# Designing an antibody Fv against a WG repeat-containing protein

Our target is a WG repeat-containing protein from Erysipelotrichia: MQIVECFGKNVFVGKQMVGYIDREGIFINRKKFADITPEGVISRDNIEVGYVDEDGYIIVRDIEVGYIDTDNNFVFYPGNDF

We start from this Fv, with heavy (HC) and light (LC) chains each numbered sequentially: VH: EVQLVESGGGLIQPGGSLRLSCAASGLSISNKIMSWVRQAPGKGLEWVSVIIGEDQSYYADSVKGRFTISRDNSKNTLYLQMNSLRAEDTAVYYCARLRPPRASWGQGTLVTVSS VL: DIQMTQSPSSLSASVGDRVTITCQASQDISDYLNWYQQKPGKAPKLLIYDATSLQTGVPSRFSGSGSGTDFTFTISSLQPEDIATYYCQQDYYYLATFGQGTRLEIK

This is the structural model for those sequences.
């Protein structure tokens, strides 16, 4: 899925803003969490660990961990290791 | 639009087995969080089971060991295998996606467990 | 398991009344608490999510408040079409549990 509209937007866990996304990566608590491509491929340490699927859900290690909201923010569910 | 359609309900004797199906459209169920929720006649909603990974699933204590949630990604279909059925398992069974704001529910399928 | 205790079990009110339903969680669930409406013969419909957020298309007379363990659902001015059973539901974990429900009737 193309996610260029998410660059410059925020990262949430539930309602709590915890970070942001840009072309340099996904940032959580002022630390780089992962790299992300415009196609929505998520990598850590040069290993693909996840992606944004065609339905706008964020998949990490084969598990639905969140979604892209209507404002193009990444929203993660609570209880995941992010 | 996401649609979830349950089937496979019916009348069964105590101790019997039944498999419910939930056909999904408008969403791929692969790697998605999918749940079964039931409601006995005149009673409240009761969470039954969730599948979150290919083999990662959880169950309510009342059904643990008797029910199995699974899915077939190629058919985009969720299943609930119900074994050793009891009268208290009588309910409408819903297939659901529960995580807000994109919650979706099927119409439900009735399972009646009676002699 | 997280237990959800909902009160009252049933409630009768007049059109135009303010209606309040409460829900208590057995442990801190932050604001991961949803409110559903269910009409007879229908699947539940999500009204409020994350304690306070109004679902798209839901009338503004519905609202929610609270965090932690104590939550409140309010209908500011009851309408005839609000006859239903209302459920709170936590989604702090994968194991979504529901309150026992509140049946709302119009006098």
């Amino acid at each position: 899925m193309q996610i260029v509209e998410c660059f410059g937007k925020n990262v949430f866990v539930g309602k709590q803003m915890v970070g942001y996304i840009d072309r340099e990566g996904i940032f959580i608590n002022r630390k780089k969490f992962a790299d992300i491509t415009p196609e929505g491929v998520i990598s850590r340490d040069n290993i693909e660990v996840g992606y944004v699927d065609e339905d706008g859900y964020i998949i990490v290690r084969d598990i639905e961990v969140g979604y892209i909201d209507t404002d193009n923010n990444f929203v993660f569910y609570p209880g995941n290791d992010f | 639009e996401v649609q979830l359609v349950e089937s496979g309900g019916g009348l069964i004797q105590p101790g019997g087995s039944l498999r419910l199906s939930c056909a999904a459209s408008g969403l791929s169920i692969s790697n998605k969080i999918m749940s079964w929720v039931r409601q006995a006649p005149g009673k409240g909603l009761e969470w039954v089971s969730v599948i979150i990974g290919e083999d990662q699933s959880y169950y309510a204590d009342s059904v643990k060991g008797r029910f199995t949630i699974s899915r077939d990604n190629s058919k985009n279909t969720l299943y609930l295998q119900m074994n050793s059925l009891r009268a208290e398992d009588t309910a409408v069974y819903y297939c659901a996606r529960l995580r807000p704001p994109r919650a979706s529910w099927g119409q439900g399928t009735l399972v009646t467990v009676s002699s | 398991d997280i237990q959800m205790t909902q009160s009252p079990s049933s409630l009768s009110a007049s059109v135009g009344d303010r209606v309040t339903i409460t829900c208590q969680a057995s442990q801190d669930i932050s604001d991961y608490l949803n409110w559903y409406q269910q009409k007879p013969g229908k699947a539940p419909k999500l009204l409020i999510y994350d304690a306070t957020s109004l679902q798209t298309g839901v009338p503004s007379r519905f609202s929610g408040s609270g965090s932690g363990t104590d939550f409140t659902f309010t209908i500011s001015s009851l309408q005839p079409e609000d006859i239903a059973t209302y459920y709170c539901q936590q989604d702090y974990y994968y194991l979504a549990t529901f309150g026992q429900g509140t049946r709302l009737e119009i006098k």

All structures and binding effects here are computed, and none has been tested experimentally.

## 1. HC R99K and LC T52D

In CDR-H3, HC R99 rests against target Y77, while in CDR-L2, LC T52 hydrogen-bonds to target K15. Predicted affinity improves over the starting design, so this variant becomes the parent sequence. HC K99 keeps the Y77 contact, and LC D52 forms a salt bridge with K15. That charge pairing may explain the gain.

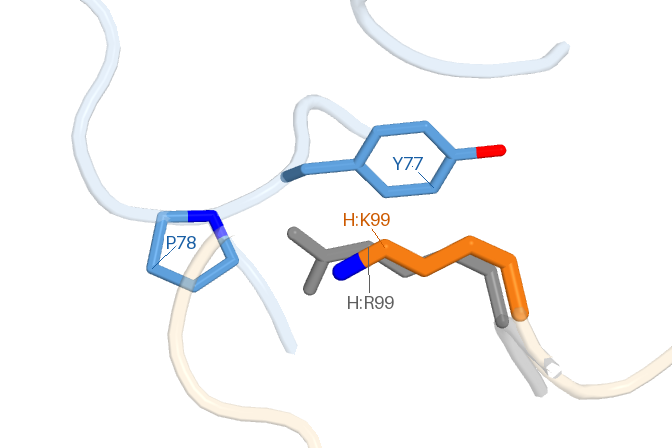
HC R99K beside target Y77 and P78, with the old side chain gray, the new one orange and target residues blue. Dashes in these pictures mark polar contacts in a single prediction; some don't hold up in repeat predictions, and the text doesn't count them.

## 2. HC S28N, HC R97Y and LC Y93W

HC S28's backbone bonds to target D55, HC R97 contacts target Y57 and salt-bridges E64, and LC Y93 has no consistent partner. Swapped into the parent sequence, these mutations severely impair predicted binding. HC N28 reaches target E54, LC W93 meets G79, and HC Y97 hydrogen-bonds to E64 and Y77. The extra contacts may not repay the lost salt bridge.

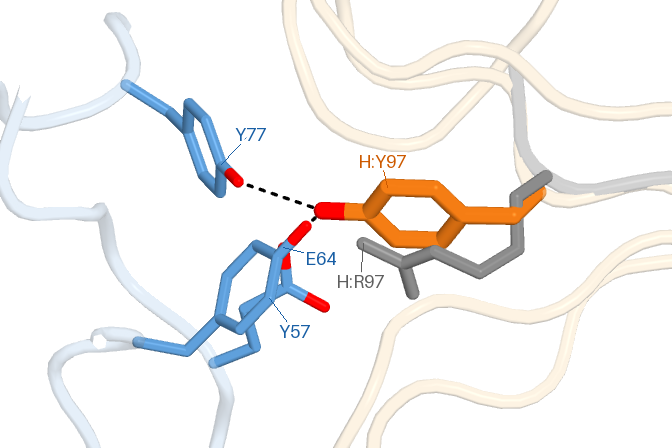
HC R97Y with target Y57, E64 and Y77.

## 3. HC I33N and LC Y93K

HC I33, in CDR-H1, touches target E64 and Y77 and bonds to E64 through its backbone; LC Y93 is free. We expect this pair to weaken the complex. HC N33 keeps E64 but loses Y77, and LC K93 only grazes G79. Hydrogen bonds to target Y51, D55 and Y57 also disappear, suggesting a wider disturbance.

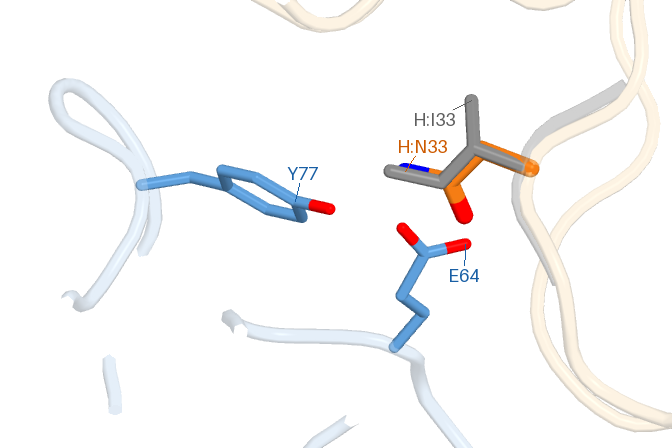
HC I33N with target E64 and Y77.

## 4. HC L27G and HC P100E

HC L27 lies against target D55 and Y57, and HC P100 brushes target Y67. Computed against the parent sequence, the outcome is strongly negative. HC G27 loses Y57, while HC E100 only skims Y67 and Y77. Both mutations may loosen their loops, and glutamate adds charge near an acidic surface.

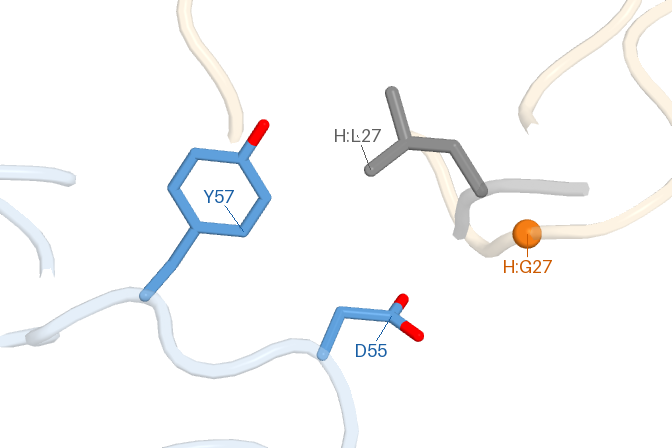
HC L27G with target D55 and Y57.

## 5. LC Y32S and LC Y94F

LC Y32 contacts target G14 and P78, and LC Y94, in CDR-L3, now lightly touches target I63 and N80. These mutations make the binder stickier in the prediction, and we carry both forward. LC S32 retains little contact, but LC F94 meets target D81 and LC Y92 gains G79. Perhaps CDR-L3 settles better, although some HC contacts are lost.

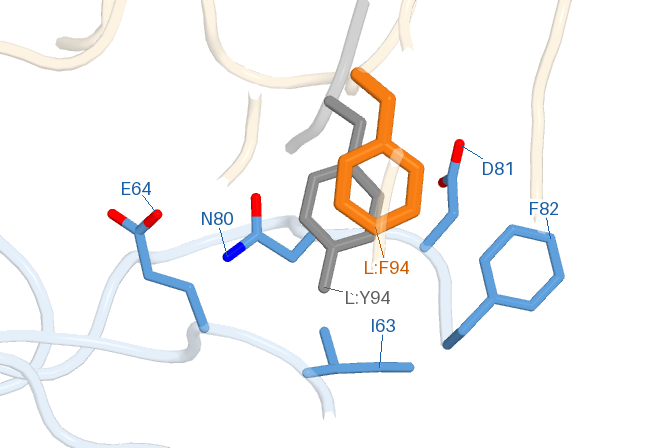
LC Y94F with target I63, E64, N80, D81 and F82.

## 6. HC G53V and HC R97N

HC G53, in CDR-H2, sits just within reach of target D62 and I63, and HC R97 pairs with target E64. Predicted affinity falls sharply from the parent sequence. The variant cannot be placed reliably on the target, so we can only infer a cause: asparagine lacks arginine's charge, and valine may crowd its neighbors.

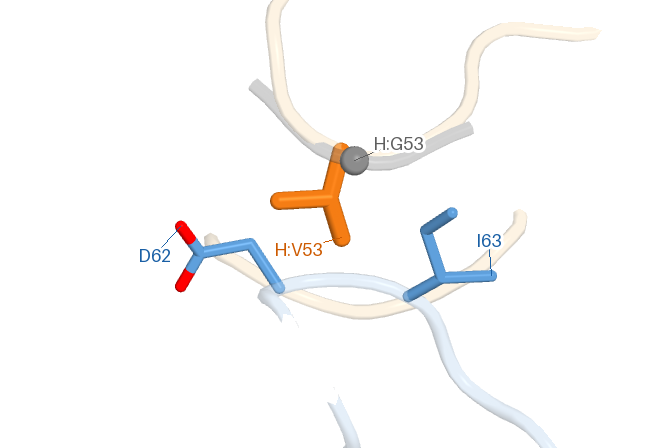
HC G53V with target D62 and I63.

## 7. HC I33Q, HC G53A and LC F94D

HC I33 touches target E64, HC G53 skirts D62 and I63, and LC F94 leans on D81. Together, the substitutions impair modeled binding. HC Q33 keeps only its backbone bond, HC A53 remains marginal, and LC D94 disengages, plausibly repelled by target D81.

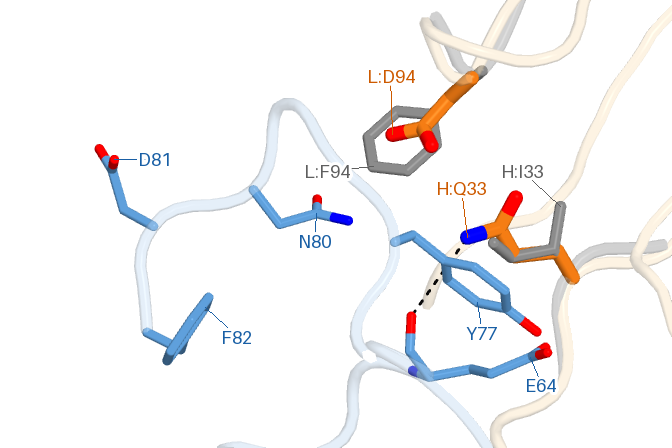
HC I33Q and LC F94D with target E64, Y77, N80, D81 and F82.

## 8. HC R97H, LC D52G and LC Y92F

HC R97 and LC D52 salt-bridge target E64 and K15 respectively, while LC Y92 covers target P78 and G79. This variant is expected to weaken the complex. HC H97 offers E64 a hydrogen bond, LC G52 hardly reaches K15, and LC F92 loses G79. Giving up the charge pairs is the likely cost.

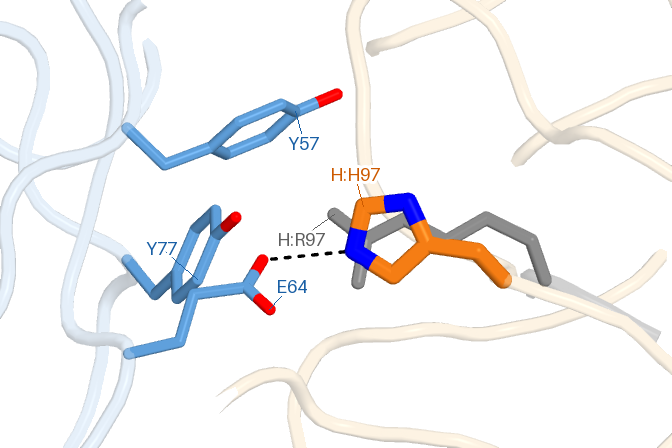
HC R97H with target Y57, E64 and Y77.

## 9. HC S28A, HC R97L and LC S53N

HC S28 bonds to target D55, HC R97 engages Y57 and E64, and LC S53 hydrogen-bonds to K15. The computed outcome is negative for binding. HC A28 preserves the backbone bond, but HC L97 finds no lasting partner and LC N53 loses its hydrogen bond. HC K32 also releases target D55, so weaker electrostatics may be responsible.

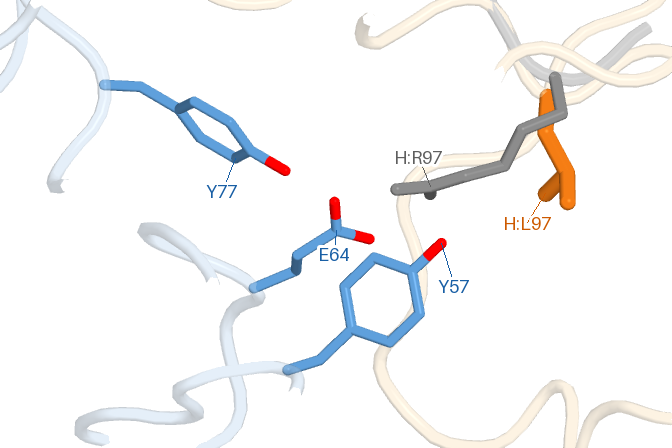
HC R97L with target Y57, E64 and Y77.

## 10. HC R102S and LC Y92M

HC R102 touches target Y57 and bonds to D55's backbone, while LC Y92 lies over P78 and G79. The pair leaves the binder less sticky in the model. HC S102 detaches, and LC M92 makes only glancing contact. A flat ring may suit this target loop better than a flexible chain.

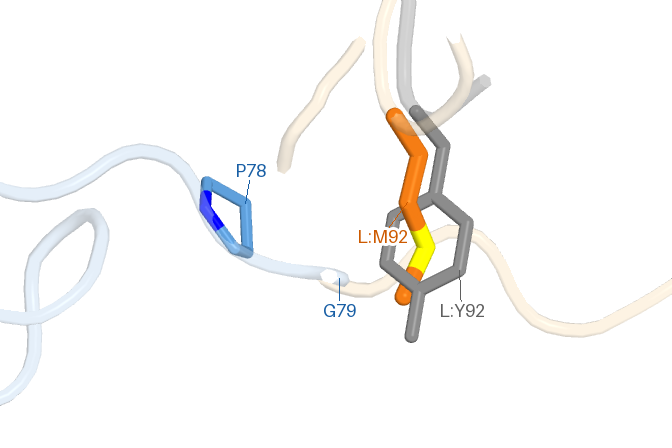
LC Y92M with target P78 and G79.

## 11. HC K99D and LC F94L

HC K99 contacts target Y77, and LC F94 contacts target D81. Predicted affinity drops steeply, and no dependable binding arrangement emerges. Reversing a charge toward this acidic target is a plausible cause, though the lost aromatic ring could also matter.

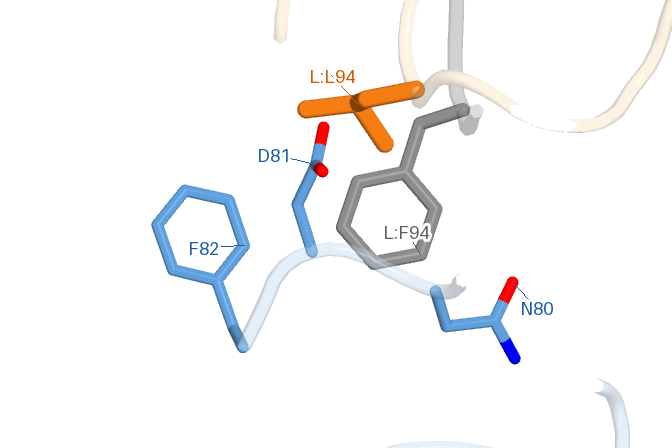
LC F94L, overlaid on the parent sequence's pose, with target N80, D81 and F82.

## 12. HC R102V, LC D31S and LC D91H

HC R102 engages target D55 and Y57, LC D31 now just brushes K15, and LC D91 has no regular partner. Swapped in together, these mutations boost predicted binding, giving us a new parent sequence. HC V102 and LC H91 make no persistent contact, and LC S31 stays peripheral. However, HC P100 now meets target Y67 and Y77, and LC S30 meets P78. Shifted loops or the removal of acidic side chains may help, but we cannot credit any single mutation.

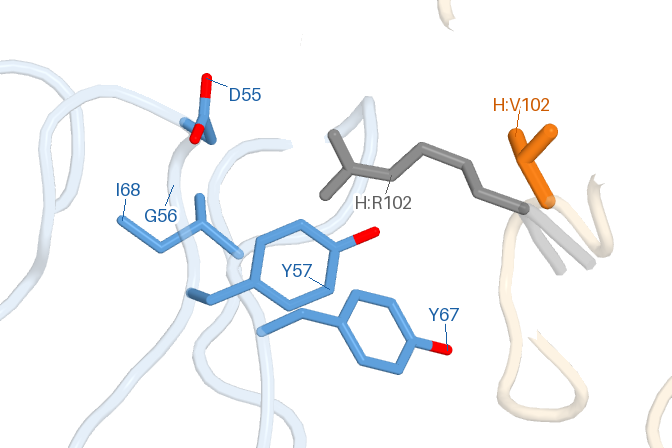
HC R102V with target D55, G56, Y57, Y67 and I68.

## 13. HC R97Y and LC S53E

HC R97 contacts target Y57 and salt-bridges E64, and LC S53 hydrogen-bonds to K15. We expect this variant to weaken the complex greatly. LC E53 gains a salt bridge to K15, while HC Y97 trades its charge pairing with E64 for a hydrogen bond. Salt bridges, it seems, are not interchangeable.

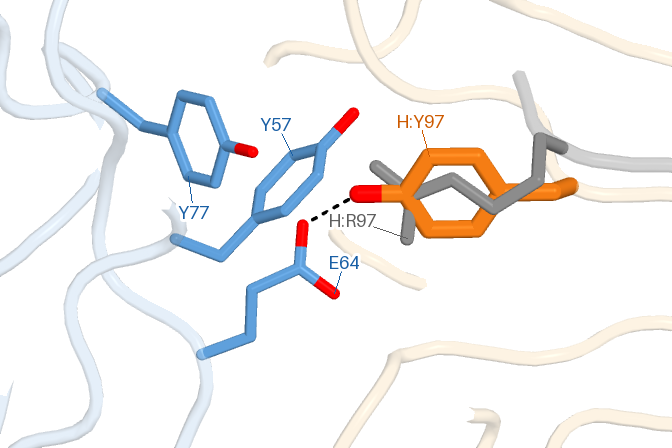
HC R97Y with target Y57, E64 and Y77.

## 14. HC S28R, HC K32N and LC Y92F

HC S28 bonds to target D55, HC K32 salt-bridges D53 and D55 beside Y57, and LC Y92 covers P78 and G79. The computed effect on binding is heavily negative. HC R28 gains a salt bridge to target E54 and LC F92 keeps its contacts, but HC N32 only hydrogen-bonds to E64. Losing lysine's hold on the aspartates probably dominates.

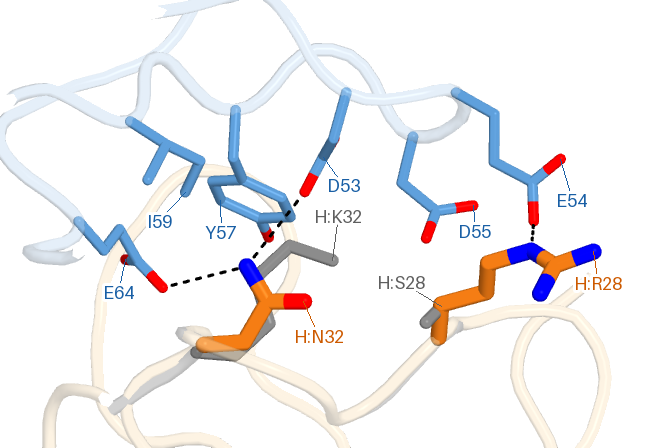
HC K32N and HC S28R with target D53, E54, D55, Y57, I59 and E64.

## 15. HC I33R, HC R97G and LC D50S

HC I33 and HC R97 both engage target E64, and LC D50's backbone bonds to target K15. The binder is predicted to become far less sticky, and its placement is uncertain. Apparently, arginine at HC 33 cannot stand in for the one removed from HC 97.

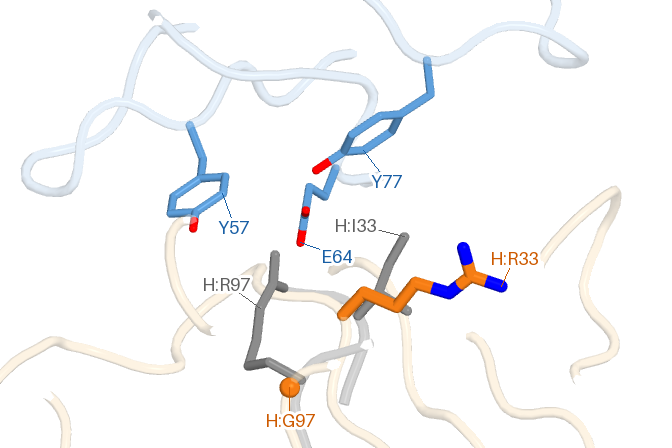
HC I33R and HC R97G, overlaid on the parent sequence's pose, with target Y57, E64 and Y77.

## 16. HC L27G and HC I33L

HC L27 rests against target D55 and Y57, and HC I33 against E64. Predicted affinity diminishes versus the parent sequence. HC L33 preserves isoleucine's contacts, whereas HC G27 loses Y57 and scarcely reaches D55, making glycine the likelier cause.

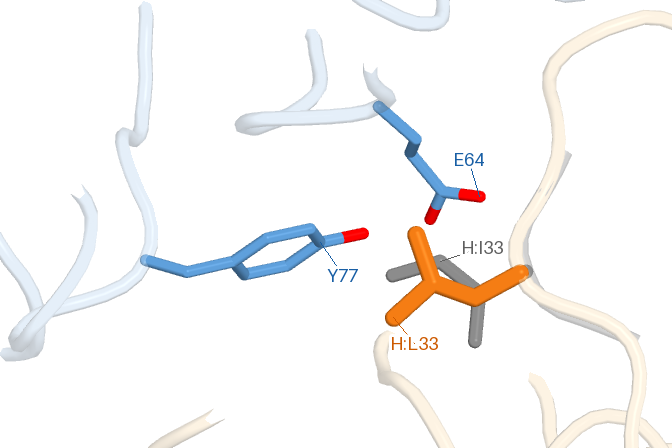
HC I33L with target E64 and Y77.

## What this target wants

Our best design is variant 12, predicted to bind far better than the start: VH: EVQLVESGGGLIQPGGSLRLSCAASGLSISNKIMSWVRQAPGKGLEWVSVIIGEDQSYYADSVKGRFTISRDNSKNTLYLQMNSLRAEDTAVYYCARLKPPVASWGQGTLVTVSS VL: DIQMTQSPSSLSASVGDRVTITCQASQDISSSLNWYQQKPGKAPKLLIYDADSLQTGVPSRFSGSGSGTDFTFTISSLQPEDIATYYCQQHYYFLATFGQGTRLEIK

It carries HC R99K and R102V, plus LC D31S, Y32S, T52D, D91H and Y94F.

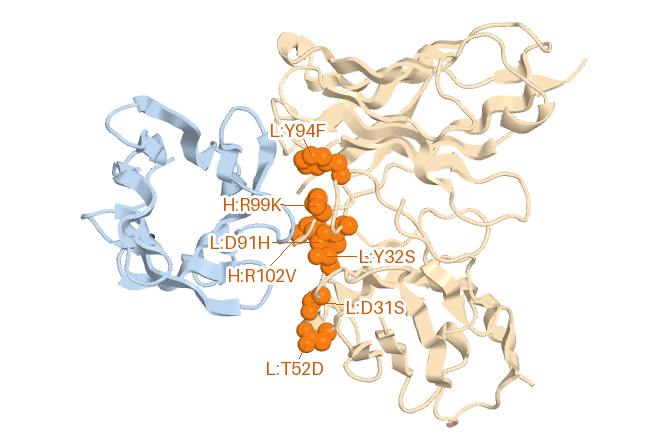
The final complex, with the target pale blue, the binder pale orange and mutated side chains as orange spheres.

Because mutations came in groups, individual roles remain inferences. The predictions favor positive charges facing the target's acidic strands: HC K32 for D53 and D55, and HC R97 for E64. Every variant replacing either fares worse. Nearby, they favor hydrophobic HC L27 against target Y57 and HC I33 against E64, with HC S28 and N31 supplying hydrogen bonds.

HC K99, P100 and P101 cover target Y67 and Y77. Target K15 suits acidic LC D52 and small, polar LC S53, while the loop from target P78 to D81 appears to prefer aromatics at LC 92 and 94.

The predictions argue against glycine at HC 27, added bulk at HC 53, and acids at HC 99, HC 100 or LC 94. Above all, they discourage trading the central salt bridges for extra contacts elsewhere.